User: What chemical problem does this site pose for an antibody?

Model: The target is a histidine kinase from Anaerovibrio lipolyticus, possibly just one domain. Its site sets acidic loops beside strands bearing aromatic and charged side chains, so a binder faces both signs of charge and must compensate for any polar group it buries. The structures and outcomes here are computed predictions, and none has been measured.

User: Here is the target: MGLFENFKEFLDNNNYNYEVGPSDEDYNRIILTDEIRNVGRIAIYCRLDVEEKYILVDIYNIAKITSPLKRDELLRLINTLNGSTIFGKYIVTEDGDVILRYSMIDPDRLNYDHFMALLGALLTGLKEDHISKFMKLQWA

And the starting Fv: VH: EVQLVESGGGLVQPGGSLRLSCAASGFDFSRGSMHWVRQAPGKGLEWVASISTRSGKTYYADSVKGRFTISADTSKNTAYLQMNSLRAEDTAVYYCARRSGYDDPVLAIAYWGQGTLVTVSS VL: DIQMTQSPSSLSASVGDRVTITCRASQSDLDDLAWYQQKPGKAPKLLIYSASTLQSGVPSRFSGSRSGTDFTLTISSLQPEDFATYYCQQRNSYSITFGEGTKVEIK

Here is the predicted structure of the unmutated complex.
């Protein structure tokens, strides 16, 4: 049973709500959702390598900041937050989306409970601290 | 600024060959996918081929399998479509295209070239 | 492969009208559908991705929505520059499928 099926089986056995997302040339996708007070629904995209070498997790719908006038401040905020975290790093995409990313290599040895606990910890940090800083910049 | 510029179109006889090029700039070419999409005169859009510039894997529409080959040269930031055994139904404007970013899980194609015309006619 | 049924194939409308275009996917629980506008002699332009997210620089009169396997593009008040052909697009793994297009004519 491959990575994609094993991950789905884990989620099913532990009663996580998820959707199967679109696949492309490189990834199968599993999507979980959560909500952030005053921001709304966020999407957690788990990209599962079709060659089964790694899992990439992106947390989307945090903020979208496209103004060139805000770029330097955004990059400084991202660097500051990234320097203060052990796991998970913020990036800004080509389209101005702020995402929180973490990844794992060699998923055949993955403890799925620890994987999901790390996700929970990252979401807690986002909700309780980081989101307000991004919202301030987005609407400034 | 992302730019995609196609070249290599022209008139060719049935059974002939052409090679299309897509010169890319304004993004990290080595971390993404490139697509060829064609549009026959007066018709809709048809996906032709894709290449992952990360893994090198290639994919084709059934209508072109065995006749067309997509490739990429990351040292030149260029994708190619080698078209062999051309048929009249391959007559189309050929676009190269790219989704918005290699990190983005959304698969929408945000960047398109202006297209190059291929005419297959006796 | 996902089969896409786009309707109508063409429509005529007046400036200021509300215009609705529908794509039905044969199988999809996903919000992964995109909408494109294409004017004659030009490359397609992305309008909407993830079913309802407006691409940067696209006027707010464009919106997308989903109900089950039916996806809808809406132009709330048609403008003269909106005369174009519109395509939906979805993926199944590596395979990309476009709808057959809807030609919007200003009358």
């Amino acid at each position: 049973m491959g990575l994609f099926e094993n991950f789905k089986e884990f989620l099913d056995n532990n009663n996580y709500n998820y959707e199967v997302g679109p696949s492309d040339e490189d990834y199968n996708r599993i999507i979980l959702t959560d909500e952030i007070r005053n921001v709304g629904r966020i999407a957690i995209y788990c990209r599962l390598d079709v060659e089964e070498k790694y899992i990439l997790v992106d947390i989307y719908n945090i903020a979208k900041i496209t103004s060139p006038l805000k770029r330097d401040e955004l990059l400084r905020l991202i660097n500051t937050l990234n320097g203060s975290t052990i796991f998970g790093k913020y990036i800004v995409t080509e389209d101005g989306d702020v995402i929180l990313r973490y990844s794992m290599i060699d998923p055949d040895r993955l403890n799925y409970d620890h994987f999901m606990a790390l996700l929970g910890a990252l979401l807690t940090g986002l909700k309780e601290d980081h989101i307000s800083k991004f919202m301030k910049l987005q609407w400034a | 600024e992302v730019q995609l510029v196609e070249s290599g179109g022209g008139l060719v006889q049935p059974g002939g060959s052409l090679r299309l090029s897509c010169a890319a700039s304004g993004f990290d070419f080595s971390r993404g996918s490139m697509h060829w999409v064609r549009q026959a005169p007066g018709k809709g859009l048809e996906w032709v081929a894709s290449i992952s510039t990360r893994s090198g894997k290639t994919y084709y529409a059934d209508s072109v399998k065995g006749r067309f080959t997509i490739s990429a040269d990351t040292s030149k930031n260029t994708a190619y479509l080698q078209m062999n055994s051309l048929r009249a139904e391959d007559t189309a404007v050929y676009y190269c295209a790219r989704r918005s970013g290699y990190d983005d899980p959304v698969l929408a194609i945000a960047y398109w070239g202006q297209g190059t015309l291929v005419t297959v006619s006796s | 492969d996902i089969q896409m049924t786009q309707s109508p194939s063409s429509l005529s409308a007046s400036v200021g009208d509300r215009v609705t275009i529908t794509c039905r996917a044969s199988q999809s629980d996903l919000d992964d559908l995109a909408w494109y506008q294409q004017k004659p002699g030009k490359a397609p332009k992305l309008l909407i991705y993830s079913a309802s997210t407006l691409q940067s620089g696209v006027p707010s009169r464009f919106s997308g929505s989903r109900s089950g396997t039916d996806f809808t593009l809406t132009i709330s008040s048609l403008q003269p520059e909106d005369f174009a052909t519109y395509y939906c697009q979805q993926r199944n793994s590596y395979s990309i499928t476009f709808g057959e297009g809807t030609k919007v004519e200003i009358k």

How do they meet?

Model: Numbering is sequential along each chain; binder residues carry VH or VL, and unmarked ones are the target's. VH R54 forms salt bridges with D26 and D49, VH R99 with D24, and VL R91 with E25. VH P105 rests against Y45 and Y60. Each step is compared with the incumbent, the best design so far.

User: What happens with VH S55->N and VH S100->T?

Model: The pair ranks worse. The serines only graze D26 and D95, respectively, and the variant cannot be placed reliably, so contacts offer no explanation.

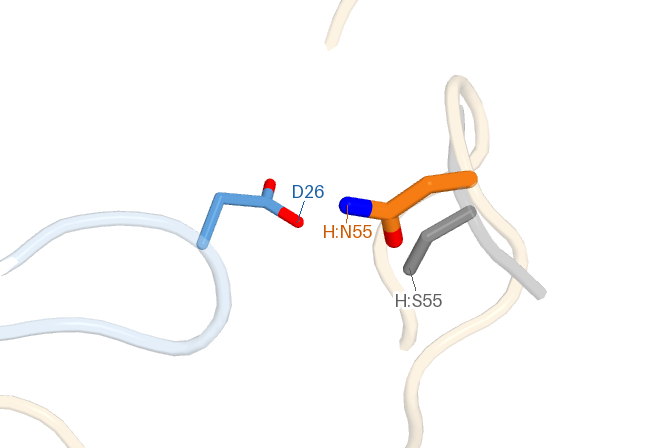
VH S55->N overlaid on the earlier pose near D26, with the old side chain gray, the new one orange and target residues blue. Here and below, any dashes link polar atoms that lie close in one sampled model; the description keeps to bonds found in a majority of the models.

User: And VL L30->Y, VL S93->P and VL Y94->K?

Model: The modelled interaction gets weaker. VL Y30 and VL P93 settle against V20 and S23, but VL K94 loses the tyrosine's contact with E25. That loss may outweigh the gains, though no change is isolated.

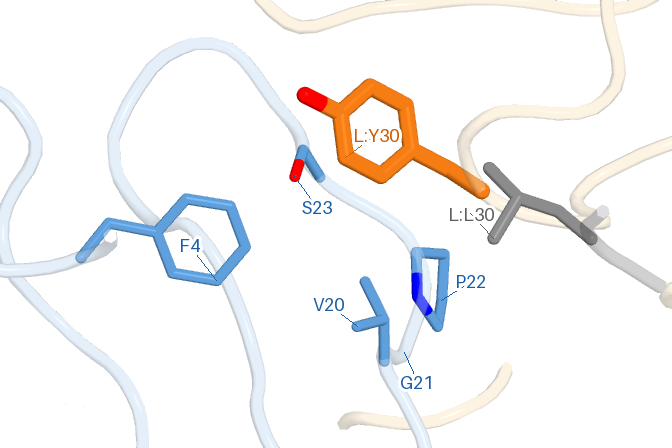
VL L30->Y near V20, G21 and P22, with the old binder overlaid on the new pose.

User: What about VH L107->Y with VL S93->A?

Model: This ranks far worse, with no dependable pose. VH L107, in CDR-H3, lies against P22, S23 and D24, which VL S93 borders. A tyrosine may fit that space poorly.

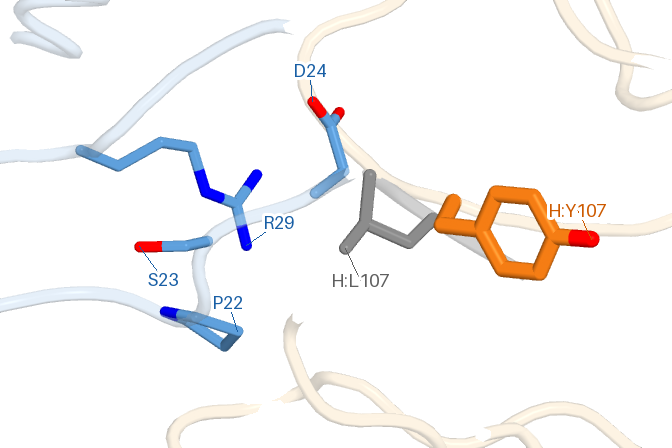
VH L107->Y beside P22, S23, D24 and R29.

User: How do VH S55->K and VH G101->A fare?

Model: They are predicted to diminish binding sharply, and the pose becomes uncertain. Lysine near D26 looks complementary, but VH G101, despite lacking steady target contact, could matter for loop shape.

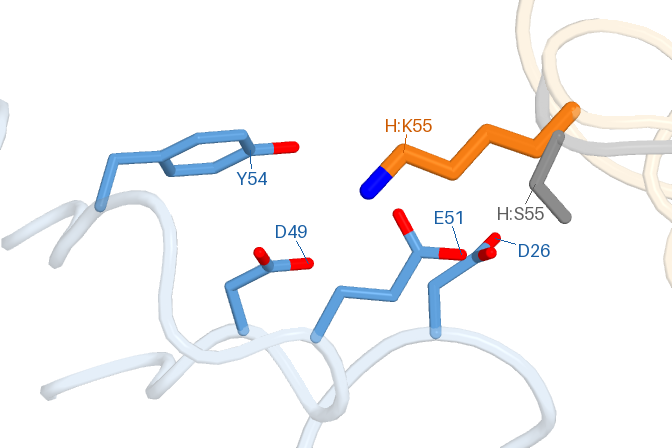
VH S55->K overlaid on the earlier pose near D26, D49 and E51.

User: Suppose we combine VH S33->G, VL Y49->L and VL R91->Y?

Model: The combination ranks far worse and yields no trustworthy pose. It removes the VL R91 salt bridge to E25, a serine bordering E25 and D26, and a framework tyrosine without steady contact. Blame cannot be assigned.

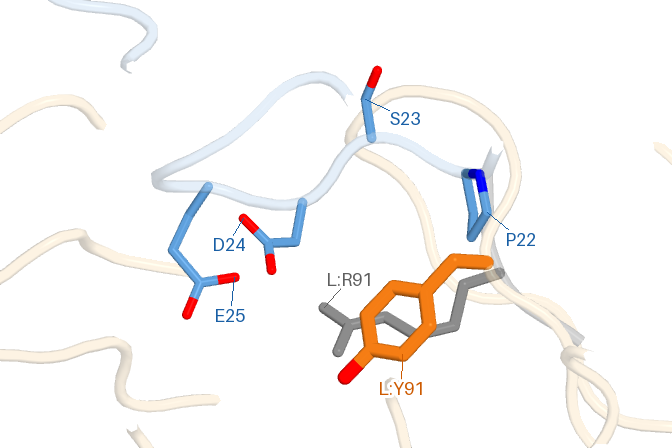
VL R91->Y beside P22, S23, D24 and E25.

User: And VH S52->D with VL R91->I?

Model: These are predicted to be very damaging, leaving the pose unresolved. VH S52 hydrogen bonds to D26, which an aspartate would probably repel, and isoleucine offers E25 no polar partner.

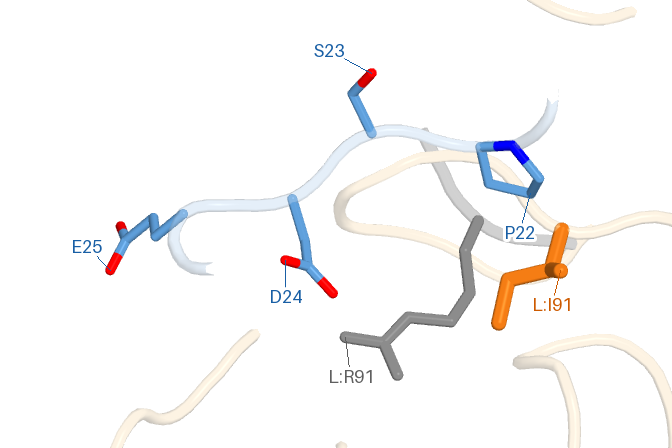
VL R91->I beside P22, S23, D24 and E25.

User: What about VH S55->T, VL L30->Y and VL T53->S?

Model: The set is predicted to boost binding and becomes the incumbent. VH T55 meets E51, and VL Y30 lies against P22, where leucine only brushed V20 and G21. VL S53 stays out of steady contact. VH S33, VH S50 and VH S52 close around E25, while VH D103 loses its backbone hydrogen bond to Y60. Aromatic rings often suit proline, but the credit is shared.

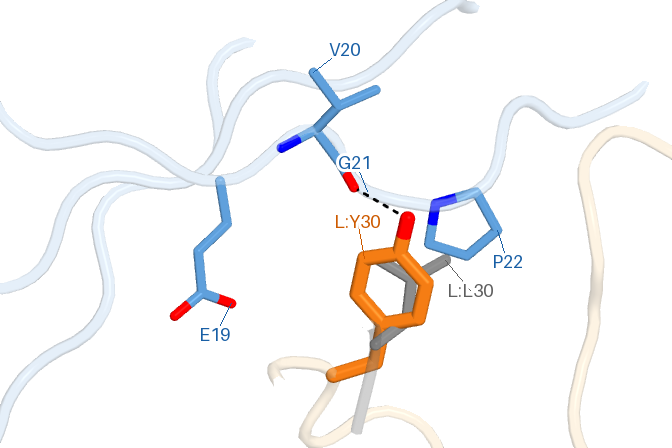
VL L30->Y beside E19, V20, G21 and P22.

User: From there, VH S52->D and VL S56->G?

Model: The modelled interaction gets much weaker, with no reliable pose. VL S56 merely skims D95, so the likelier cause is placing a carboxylate against E25 and D26.

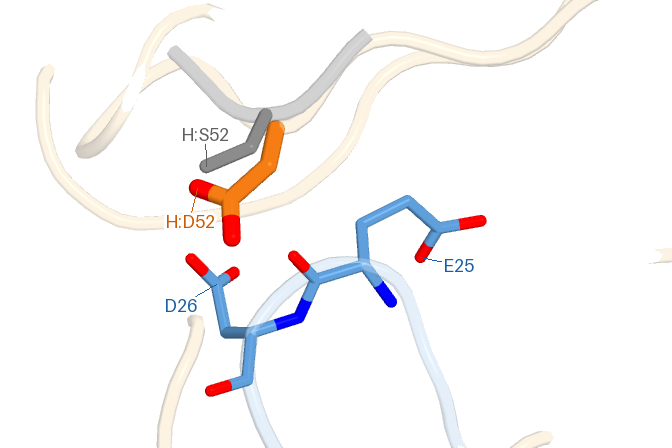
VH S52->D overlaid on the earlier pose near E25 and D26.

User: How about VH S50->N, VH L107->F and VL Y30->L?

Model: They rank far worse. VH N50 loosens from E25, and VH F107 gives up leucine's contacts with P22, D24 and R29. VL L30 still reaches P22, and VL D32 gains a salt bridge to R29, but these apparently cannot compensate.

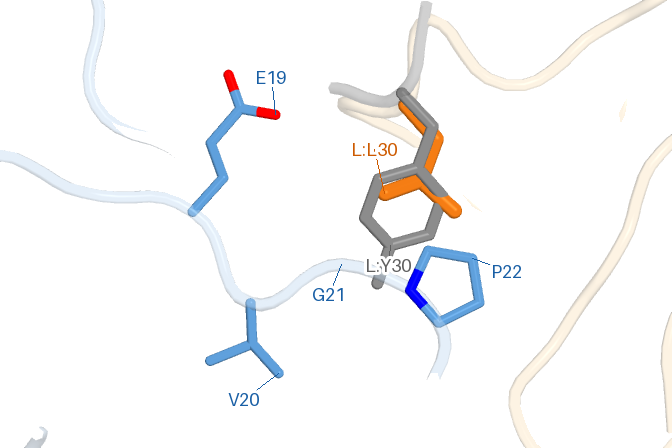
VL Y30->L beside E19, V20, G21 and P22.

User: And VH S52->D, VH R54->G and VH R99->N?

Model: Binding is predicted to diminish greatly, and no pose is convincing. The arginines' salt bridges to D24, D26, D49 and E51 are removed while an acid is added, plausibly a poor match for these loops.

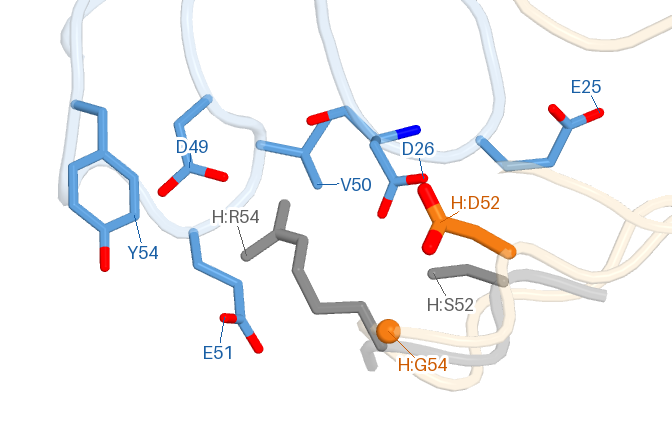
VH R54->G and VH S52->D overlaid on the earlier pose near E25, D26, D49 and E51.

User: What do VH S33->K, VH H35->K and VH D104->Y do?

Model: They are predicted to be severely damaging, with the pose left undetermined. VH S33 hydrogen bonds to E25 and VH H35 sits nearby, so lysines may crowd it despite their charge. Tyrosine also adds bulk where VH D104 lightly touches R47 and R101.

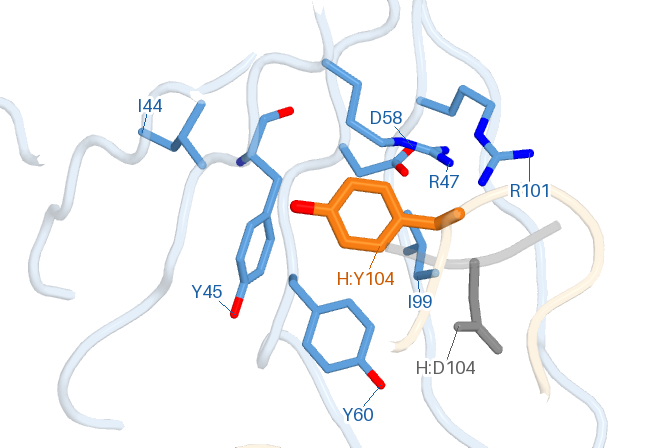
VH D104->Y overlaid on the earlier pose near Y45, R47 and R101.

User: What about VH D104->S with VL R91->Y?

Model: This pair ranks better and becomes the incumbent. VH S104 makes a backbone hydrogen bond to R47. VL Y91 keeps contact with P22 and D24, and hydrogen bonds to E25 in place of the salt bridge. VH R99 now pairs with E25, perhaps covering that charge, and VL Y94 bonds to N28, though VH D103 loses its salt bridge to R101. VL R91->Y ranked far worse in different company, so context matters.

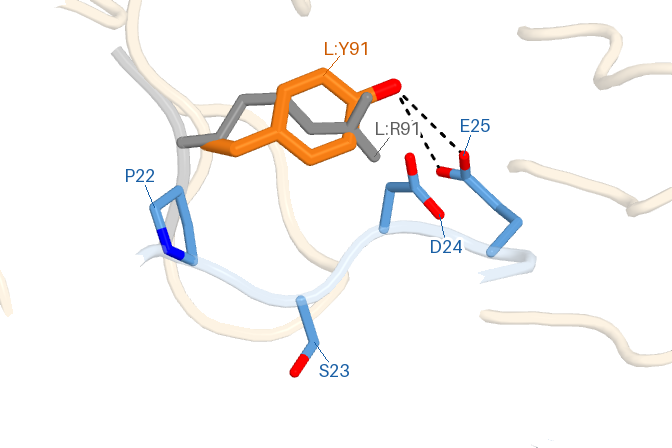
VL R91->Y beside P22, S23, D24 and E25.

User: Then VH Y59->N, VH Y111->W and VL Y30->F?

Model: The modelled interaction becomes far weaker. VH N59 loosens from E25, VH W111 loses the hydrogen bond to E94, and VL F30 leaves G21 and P22. The salt bridge from VH R99 to E25 also disappears. Any of these tyrosines could matter.

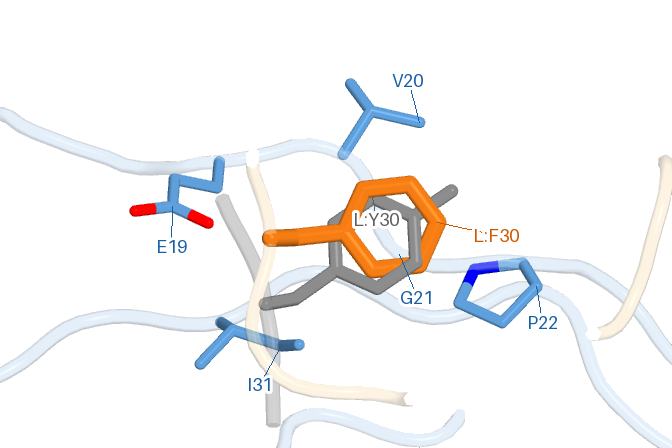
VL Y30->F near E19, G21, P22 and I31.

User: And VH L107->Y with VL D29->T?

Model: That ranks far worse. VH Y107 hydrogen bonds to R47 but abandons P22, D24 and R29, and VH R99 loses D24. VL T29 drops a faint contact with E19. Every aromatic tried at VH 107 accompanies a large decline, suggesting that leucine fits better.

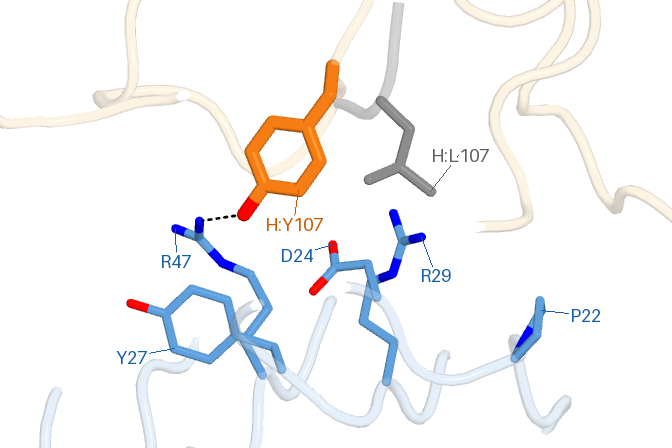
VH L107->Y near P22, D24, R29 and R47.

User: What about VL D29->F and VL Y49->F?

Model: They are predicted to diminish binding steeply. VL F29 finds no steady partner. In the incumbent, VL Y49 hydrogen bonds to K64 and D97; phenylalanine instead meets Y60 in a shifted pose, with contacts around E25 rearranged. The hydroxyl may help hold the orientation.

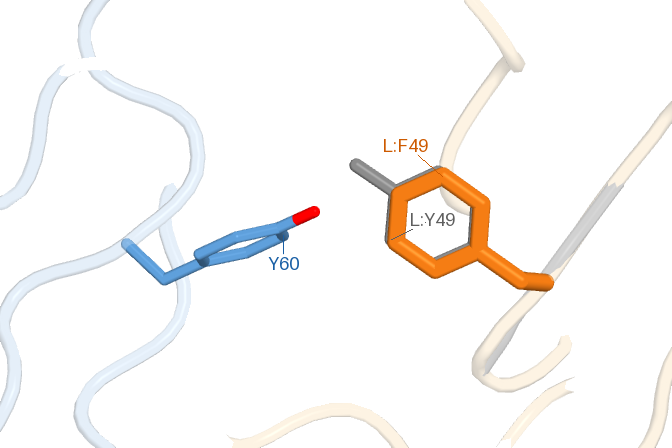
VL Y49->F near Y60, with the old binder overlaid on the new pose.

User: Which design is best overall?

Model: The one carrying VH S55->T, VH D104->S, VL L30->Y, VL T53->S and VL R91->Y. It ranks far better than the start, with moderate confidence in its predicted interface.

Its sequence is: VH: EVQLVESGGGLVQPGGSLRLSCAASGFDFSRGSMHWVRQAPGKGLEWVASISTRTGKTYYADSVKGRFTISADTSKNTAYLQMNSLRAEDTAVYYCARRSGYDSPVLAIAYWGQGTLVTVSS VL: DIQMTQSPSSLSASVGDRVTITCRASQSDYDDLAWYQQKPGKAPKLLIYSASSLQSGVPSRFSGSRSGTDFTLTISSLQPEDFATYYCQQYNSYSITFGEGTKVEIK

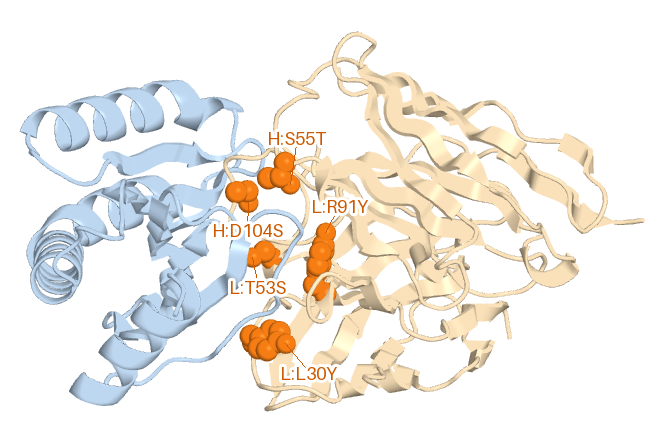
The whole final complex, with the target pale blue, the binder pale orange and changed side chains as orange spheres.

User: What does this target want from a binder?

Model: The predictions favor surrounding the acidic D24 to D26 stretch with small serines at VH 33, 50 and 52, arginines at VH 54 and 99, and tyrosines at VH 59, VL 91 and VL 94. They favor VH L107 and VL Y30 against P22, VH T55 beside E51, and VH S104 and VH P105 against the strands around R47. Tyrosine hydroxyls at VL 49 and VH 111 supply partners for K64, D97 and E94.

They disfavor aspartate at VH 52, aromatics at VH 107, and lysines crowded beside E25. Because every step combines changes, these preferences remain inferences.